The target was a resolvase/invertase-type recombinase catalytic domain-containing protein from Phyllobacterium.

Target sequence, possibly a single domain of the protein: MESILLMIAIDFHEQARREVERLATARTKLKAAGVECRLIDRRLTTAREIEWRLREELLRCPVRTTQDAATKAVHLRQALKHDETTSEASERSL

Starting nanobody, numbered sequentially along the chain: QVQLVESGGGLVQAGGSLRLSCAASGLTFYINAMAWFRRAPGKEREFVAAIYSRRGVTYYADSVKGRFTISRDHAKNTVSLQMNSLRPEDTAVYYCAALFLFPLEGIRDPGGYKYWGQGTRVTVSA

Modelled complex:
Amino acid sequence: MESILLMIAIDFHEQARREVERLATARTKLKAAGVECRLIDRRLTTAREIEWRLREELLRCPVRTTQDAATKAVHLRQALKHDETTSEASERSL
Amino acid sequence: QVQLVESGGGLVQAGGSLRLSCAASGLTFYINAMAWFRRAPGKEREFVAAIYSRRGVTYYADSVKGRFTISRDHAKNTVSLQMNSLRPEDTAVYYCAALFLFPLEGIRDPGGYKYWGQGTRVTVSA
């Protein structure tokens, strides 16, 4: 039962993280094409806030087994590593 | 950003059946669960049933287990409550609610739900 709740929490956070990535990629394409970005900027800000709040809630999620603790830690480590790579790519001026 | 509209309420005799529907619109991508609550006259809101948007996990109040079934249509962003073997004590206004954020231990707690419908009235006559 607790393991299924942890997996649900991981699934929701992963969904939120992927939406940030999707919107950031779309924004980069629109900017390169000279298209107005105001609406996508608002959606991206909202998506980042939601990802951050789900990340914080996942961090506080109690785990009862060593296996569940490891699963949670692997997910969070991979999410943070991906954020660093994506942030660097998005900030490059080309 | 999310709007919920309930339908399907009405008057039914004890032992009868009724199907409630709740349509969600707006920023539905971030809805993590949908639930039904009810409020009988003079009482506080009571948890009825909930369904998570992922993995199909469902919860029911003990008073409705075996009689009510919650289901979700992902393509239409619609949640339904099939109510069978209705009793006069099921008489209430039924509210659809959406869980926008993640308090998993709070799925039965109305305070965890950010979005609410206006409610649909169910009356079960003896």

All structures and binding changes described here were predicted by computation, and none was measured.

## Round 1: F29K

Lysine replaced binder F29 in CDR1, which lay against target Q15 and E19 and made a backbone hydrogen bond to Q15. Predicted binding was reduced, and the starting design remained the parent. The variant could not be placed reliably on the target. Although lysine could in principle pair with E19, the loss of nonpolar packing probably mattered more.

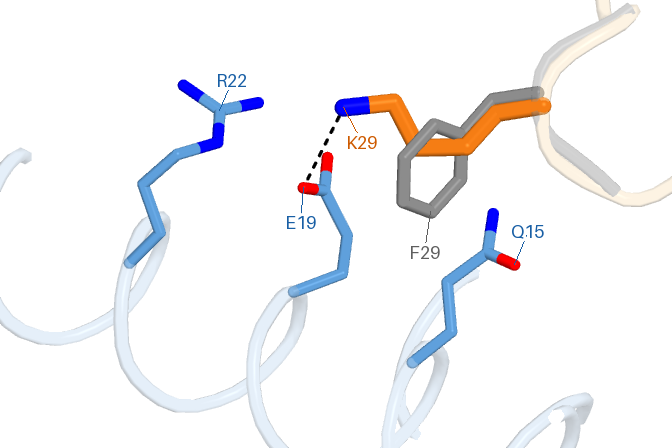
F29K near target Q15, E19 and R22, with the old side chain gray, the new one orange and target residues blue. Each close-up shows one of several predicted models, with close polar atoms joined by dashes; the discussion ignores those that don't recur across predictions.

## Round 2: L101N

In CDR3, binder L101 rested against target R53 and was changed to asparagine. The variant ranked lower than the parent. Its binding position was uncertain, but a short polar amide may be a poor substitute for leucine along the aliphatic stem of an arginine.

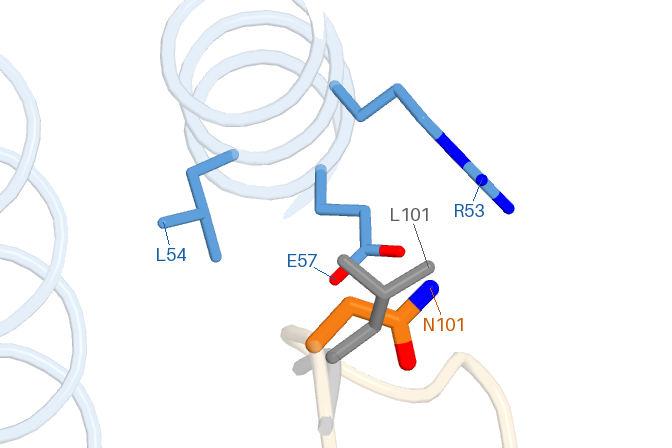
L101N overlaid on the parent's pose, with target R53, L54 and E57.

## Round 3: L101K

The same leucine beside target R53 was next swapped for lysine. Predicted binding was weaker, so L101 stayed. No dependable arrangement of the complex emerged. Repulsion from R53 may have contributed, although the result with neutral asparagine suggested a shared cause in the loss of hydrophobic surface.

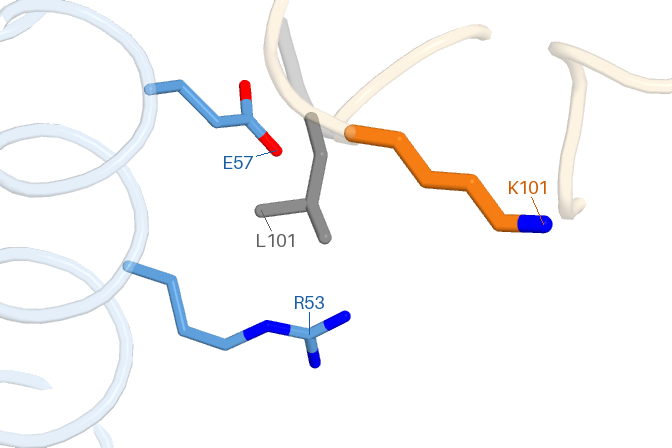
L101K superimposed on the parent's pose, with target R53 and E57.

## Round 4: Y30F

This swap removed the hydroxyl from binder Y30, a CDR1 residue touching target A47 and I50. It was predicted to destabilize the complex and was dropped. The binder's placement became uncertain even though the ring was preserved. The hydroxyl may therefore matter, but the parent's contacts did not show why.

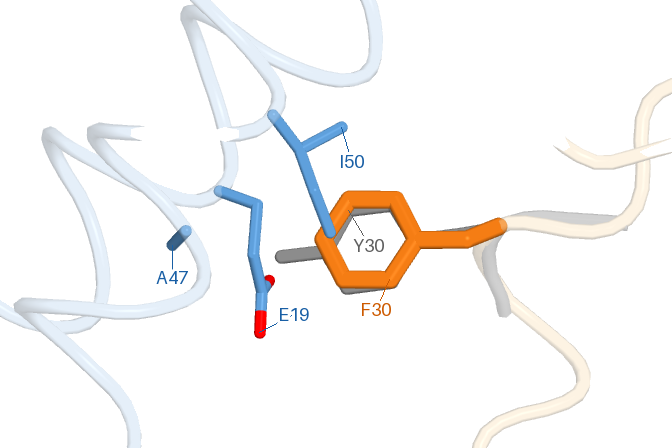
Y30F overlaid on the parent's pose, with target E19, A47 and I50.

## Round 5: Y30R

Arginine took the place of binder Y30 against target A47 and I50. The design ranked below the parent and had no well-defined binding position. A flexible, charged side chain plausibly suited these nonpolar residues less well than tyrosine, although aromatic character alone had not been enough in Y30F.

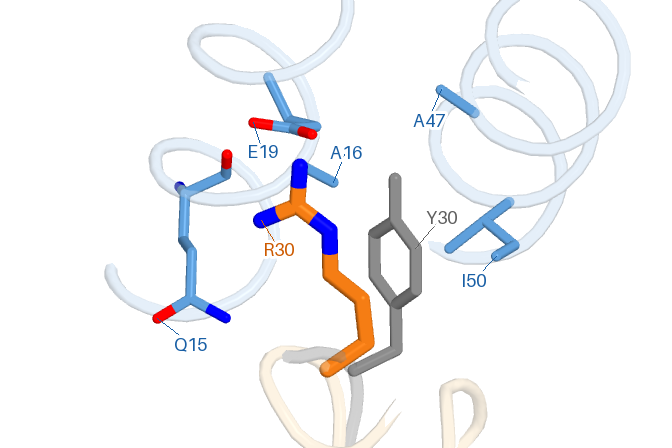
Y30R superimposed on the parent's pose, with target Q15, A16, E19, A47 and I50.

## Round 6: G112A

Binder G112, a CDR3 residue with no persistent target contact, became alanine. Predicted binding was improved, and the variant became the parent. A112 likewise made no lasting contact, and binder F29 lost its backbone hydrogen bond to target Q15, so the contacts did not explain the gain. Alanine allows fewer backbone conformations than glycine and may have steadied the loop.

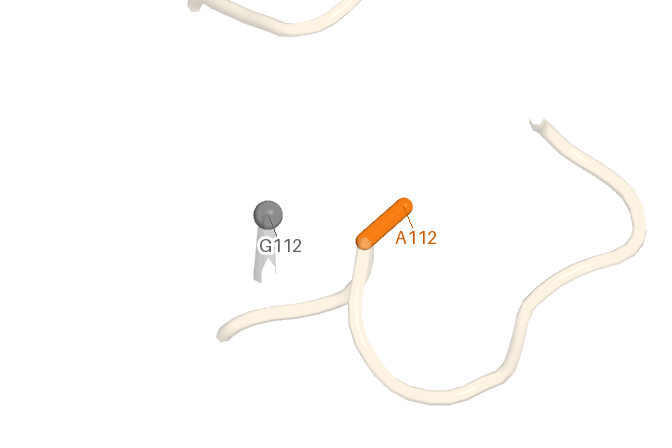
G112A, with no target residue near enough to be drawn.

## Round 7: F29I

Isoleucine was introduced at binder F29, whose ring still leaned on target Q15 and E19. The swap was predicted to stabilize the complex, making F29I/G112A the parent. I29 packed against E19 and restored the backbone hydrogen bond to Q15, while binder R54 lost contact with target F12. A compact, branched hydrophobic side chain may have let CDR1 sit more comfortably against this helix.

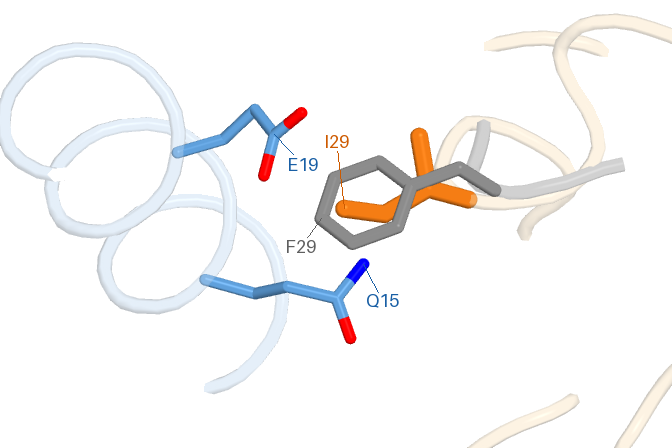
F29I beside target Q15 and E19.

## Round 8: Y52T

In CDR2, binder Y52 covered target L5 and I8 and was exchanged for threonine. Predicted binding was much weaker, and the swap was discarded.

The binder shifted, with T52 touching target I8, D11 and F12 and hydrogen bonding to D11. Binder Y30 gained contact with target E19, binder A33 met target F12, and binder N32 formed a backbone hydrogen bond to target Q15. However, binder I29 lost its interactions with Q15 and E19, and Y30 left target I50. The new contacts apparently could not replace a large ring that covered nonpolar surface and helped set the binder's orientation.

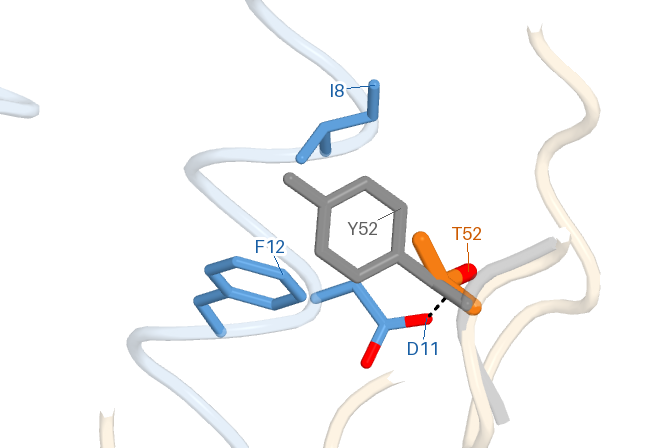
Y52T with target I8, D11 and F12, the parent binder overlaid on the new pose.

## Round 9: I29Y

Tyrosine replaced binder I29, which touched target E19 and hydrogen bonded through its backbone to target Q15. The variant ranked far below the parent. Y29 kept that bond, added one to the Q15 backbone and lay against both Q15 and E19. Elsewhere, binder R55 gained packing with target D11, and binder L104 with target C61. Binder R54 and R55 both lost target I8, however, and R55 also lost target I4. Accommodating the ring in CDR1 may have loosened the nonpolar contacts of CDR2.

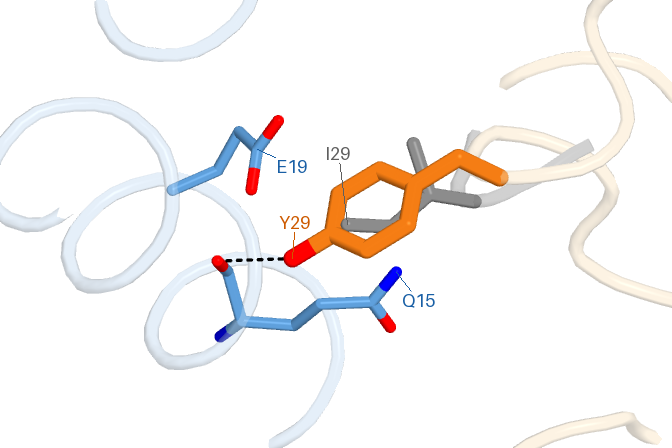
I29Y beside target Q15 and E19.

## Round 10: R55Y

Binder R55 in CDR2, which formed a salt bridge with target D11 and lay across target I4, M7 and I8, was changed to tyrosine. Predicted binding was greatly reduced, so arginine was retained. Y55 preserved the nonpolar contacts but lacked the salt bridge, and binder R54 lost contact with I8. This pointed to the charge pair as an important part of the arginine's contribution.

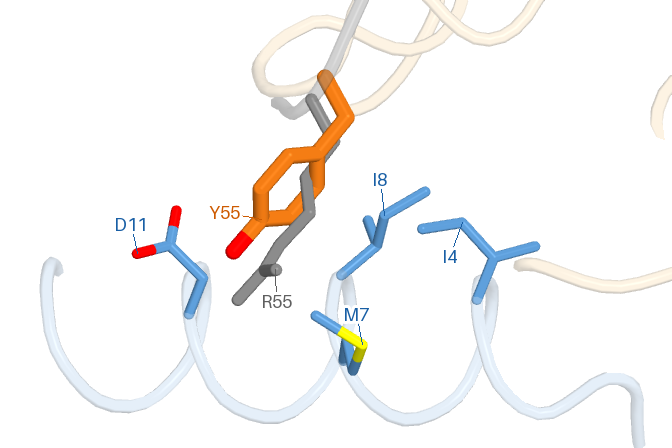
R55Y among target I4, M7, I8 and D11.

## Round 11: F102Y

A hydroxyl was added to binder F102, the CDR3 ring seated against target R53, L54 and E57. The swap was predicted to destabilize the complex severely and was not kept. The variant had no trustworthy binding geometry. The site may lack room for the hydroxyl, or may bury it without a suitable hydrogen-bond partner.

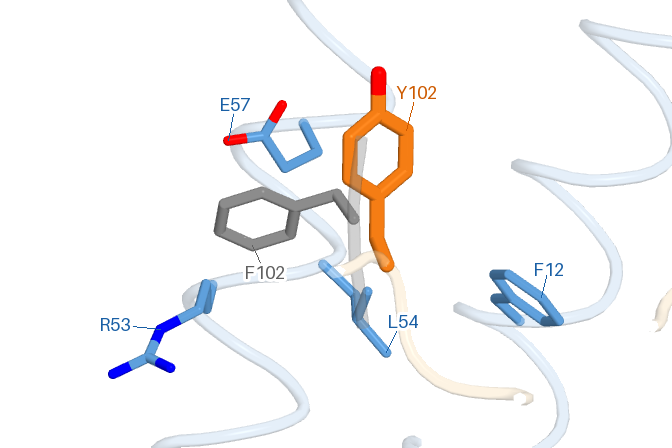
F102Y with target F12, R53, L54 and E57.

## Round 12: L104E

Glutamate was substituted for binder L104 in CDR3, which contacted target M1 and A9. This design ranked far lower than the parent, and its position on the target was unresolved. Placing a carboxylate against nonpolar side chains probably cost both hydrophobic packing and favorable interactions with water.

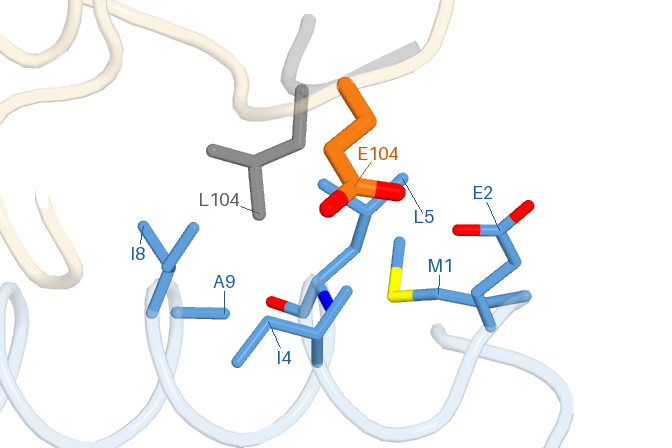
L104E overlaid on the parent's pose, with target M1, E2, I4, L5, I8 and A9.

## Round 13: R55E

This swap reversed the charge of binder R55, the salt-bridge partner of target D11 and a neighbor of target I4, M7 and I8. Predicted binding was far weaker than the parent's, and no reliable pose was found. Glutamate would be expected to repel D11. Together with R55Y, the result suggested a need for positive charge here.

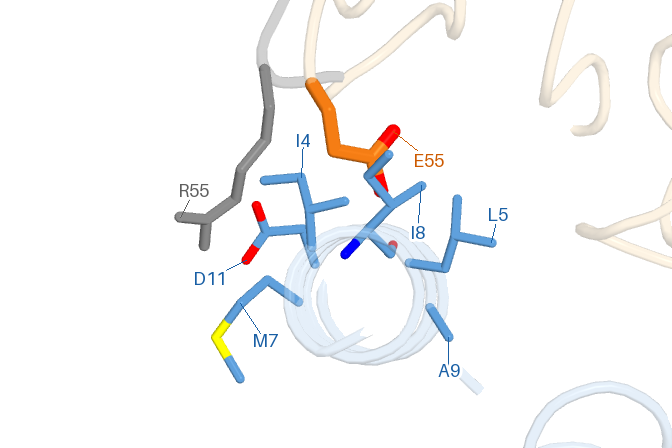
R55E superimposed on the parent's pose, with target I4, L5, M7, I8, A9 and D11.

## Round 14: N32P

Binder N32, which sat against target F12 from CDR1, was replaced by proline. Predicted binding was sharply reduced, leaving the parent in place. The variant's contacts could not be assigned with confidence. Proline restricts the backbone and removes its amide hydrogen, so it may have distorted the loop.

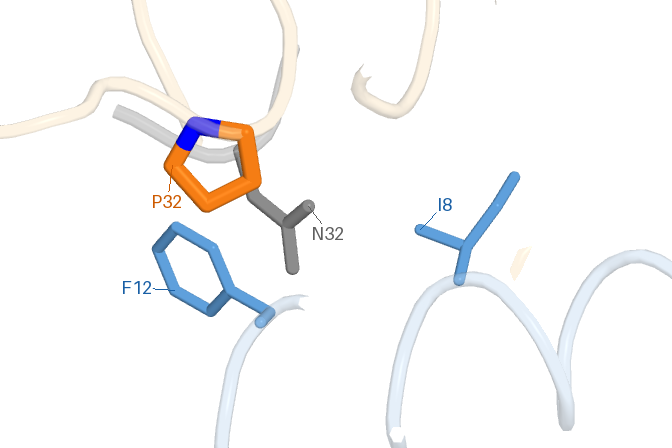
N32P overlaid on the parent's pose, with target I8 and F12.

## Round 15: I31V

Binder I31 in CDR1 only grazed target F12 and was shortened to valine. Predicted binding was essentially unchanged, and the swap was not carried forward. V31 made similarly marginal contact with F12, suggesting that the missing carbon had contributed little to the interface.

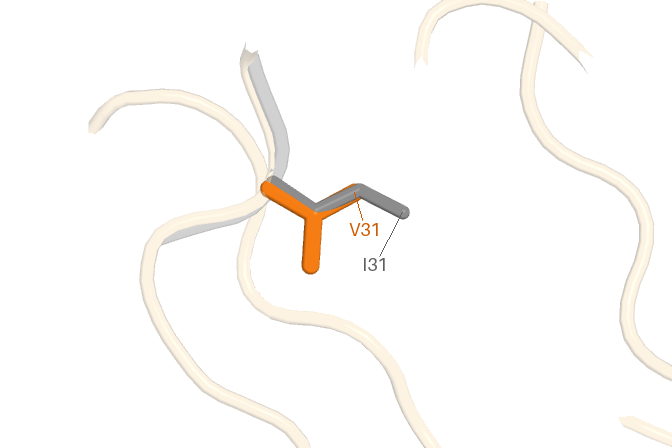
I31V, with no target residue close enough to be shown.

## Round 16: N32L

Leucine was placed at binder N32, next to the ring of target F12. Predicted binding was stronger, and F29I/N32L/G112A became the parent. L32 maintained the F12 contact, while binder L104 gained target L5 and binder R55 lost target I4. Leucine resembles asparagine in shape but is nonpolar, so it probably matched the aromatic surface better without imposing proline's backbone constraints.

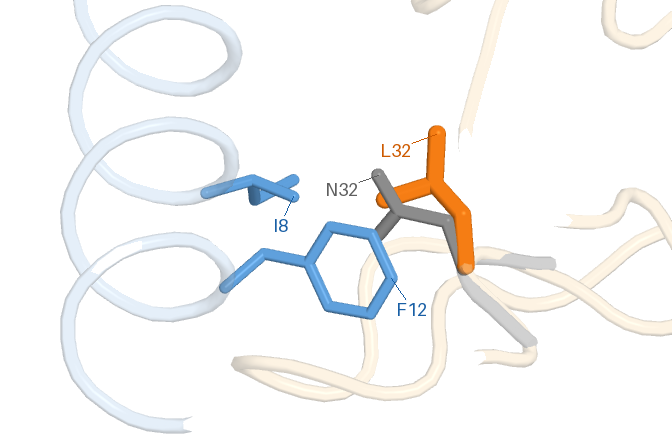
N32L beside target I8 and F12.

## Round 17: I29F

The original phenylalanine was restored at binder I29, which still touched target E19 and made a backbone hydrogen bond to target Q15. The variant ranked far lower, and isoleucine stayed. F29 retained both interactions and added packing against Q15, but binder R55 lost target I8 and binder L104 lost target L5. As with tyrosine, a ring here seemed to gain local contact at the expense of more distant packing. The hydrogen bond alone therefore did not account for isoleucine's advantage.

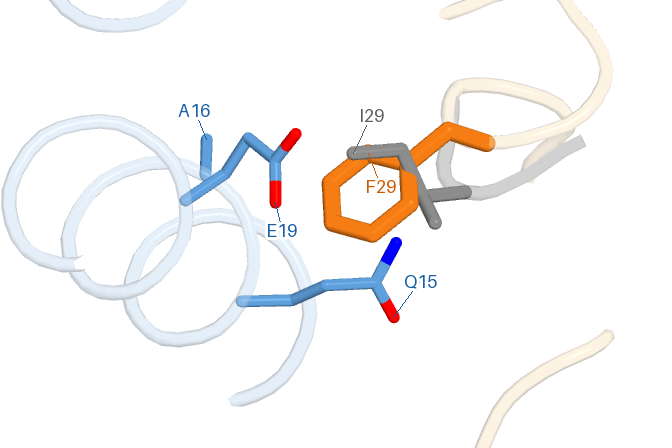
I29F with target Q15, A16 and E19.

## Round 18: I29H

Histidine replaced binder I29 at its contact with target Q15 and E19. The swap was predicted to destabilize the complex strongly and was rejected. No clear binding position emerged. Histidine is both aromatic and polar, so it plausibly combined the drawbacks of the other rings with those of lysine.

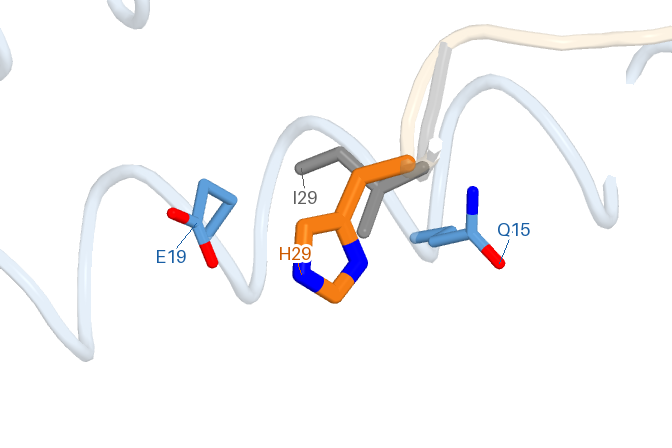
I29H overlaid on the parent's pose, with target Q15 and E19.

## Final design and the target's preferences

The best design was F29I/N32L/G112A, which ranked far higher than the starting nanobody and had a confidently predicted interface.

Final sequence: QVQLVESGGGLVQAGGSLRLSCAASGLTIYILAMAWFRRAPGKEREFVAAIYSRRGVTYYADSVKGRFTISRDHAKNTVSLQMNSLRPEDTAVYYCAALFLFPLEGIRDPGAYKYWGQGTRVTVSA

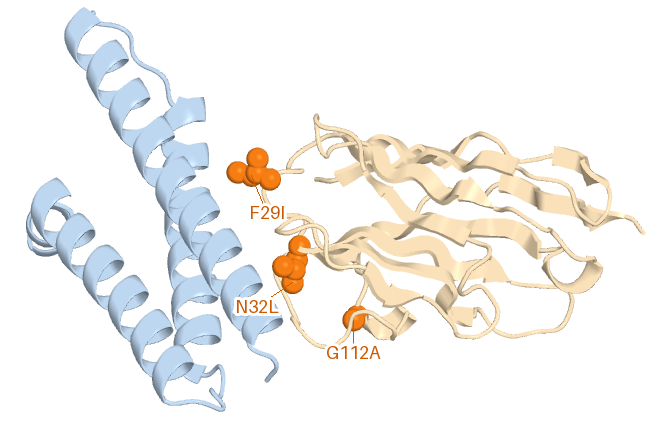
The whole final complex, with the target pale blue, the binder pale orange and the side chains changed by F29I/N32L/G112A as orange spheres.

On this largely helical site, the predictions favored nonpolar packing supported by specific polar interactions. In CDR1, they preferred compact, aliphatic I29 against target E19, with its backbone bonded to target Q15, and hydrophobic L32 against target F12. Binder Y30, on target I50, was preferred to both phenylalanine and arginine.

In CDR2, they favored the large ring of Y52 over target L5 and I8, and the long, positive side chain of R55, which paired with target D11 while covering target M7 and I8. Binder R54, hydrogen bonded to target Q15, and binder V57, against target I4 and I8, also formed part of the interface but were not varied.

In CDR3, they favored hydrophobic residues: binder L101 and F102 at target L54, and binder L104 at target M1, L5 and A9. Alanine was preferred to glycine at binder position 112 despite making no steady contact.

The predictions argued against rings or lysine at binder position 29, proline at 32, a small polar residue at 52, loss of positive charge at 55, and added polarity at 101, 102 or 104.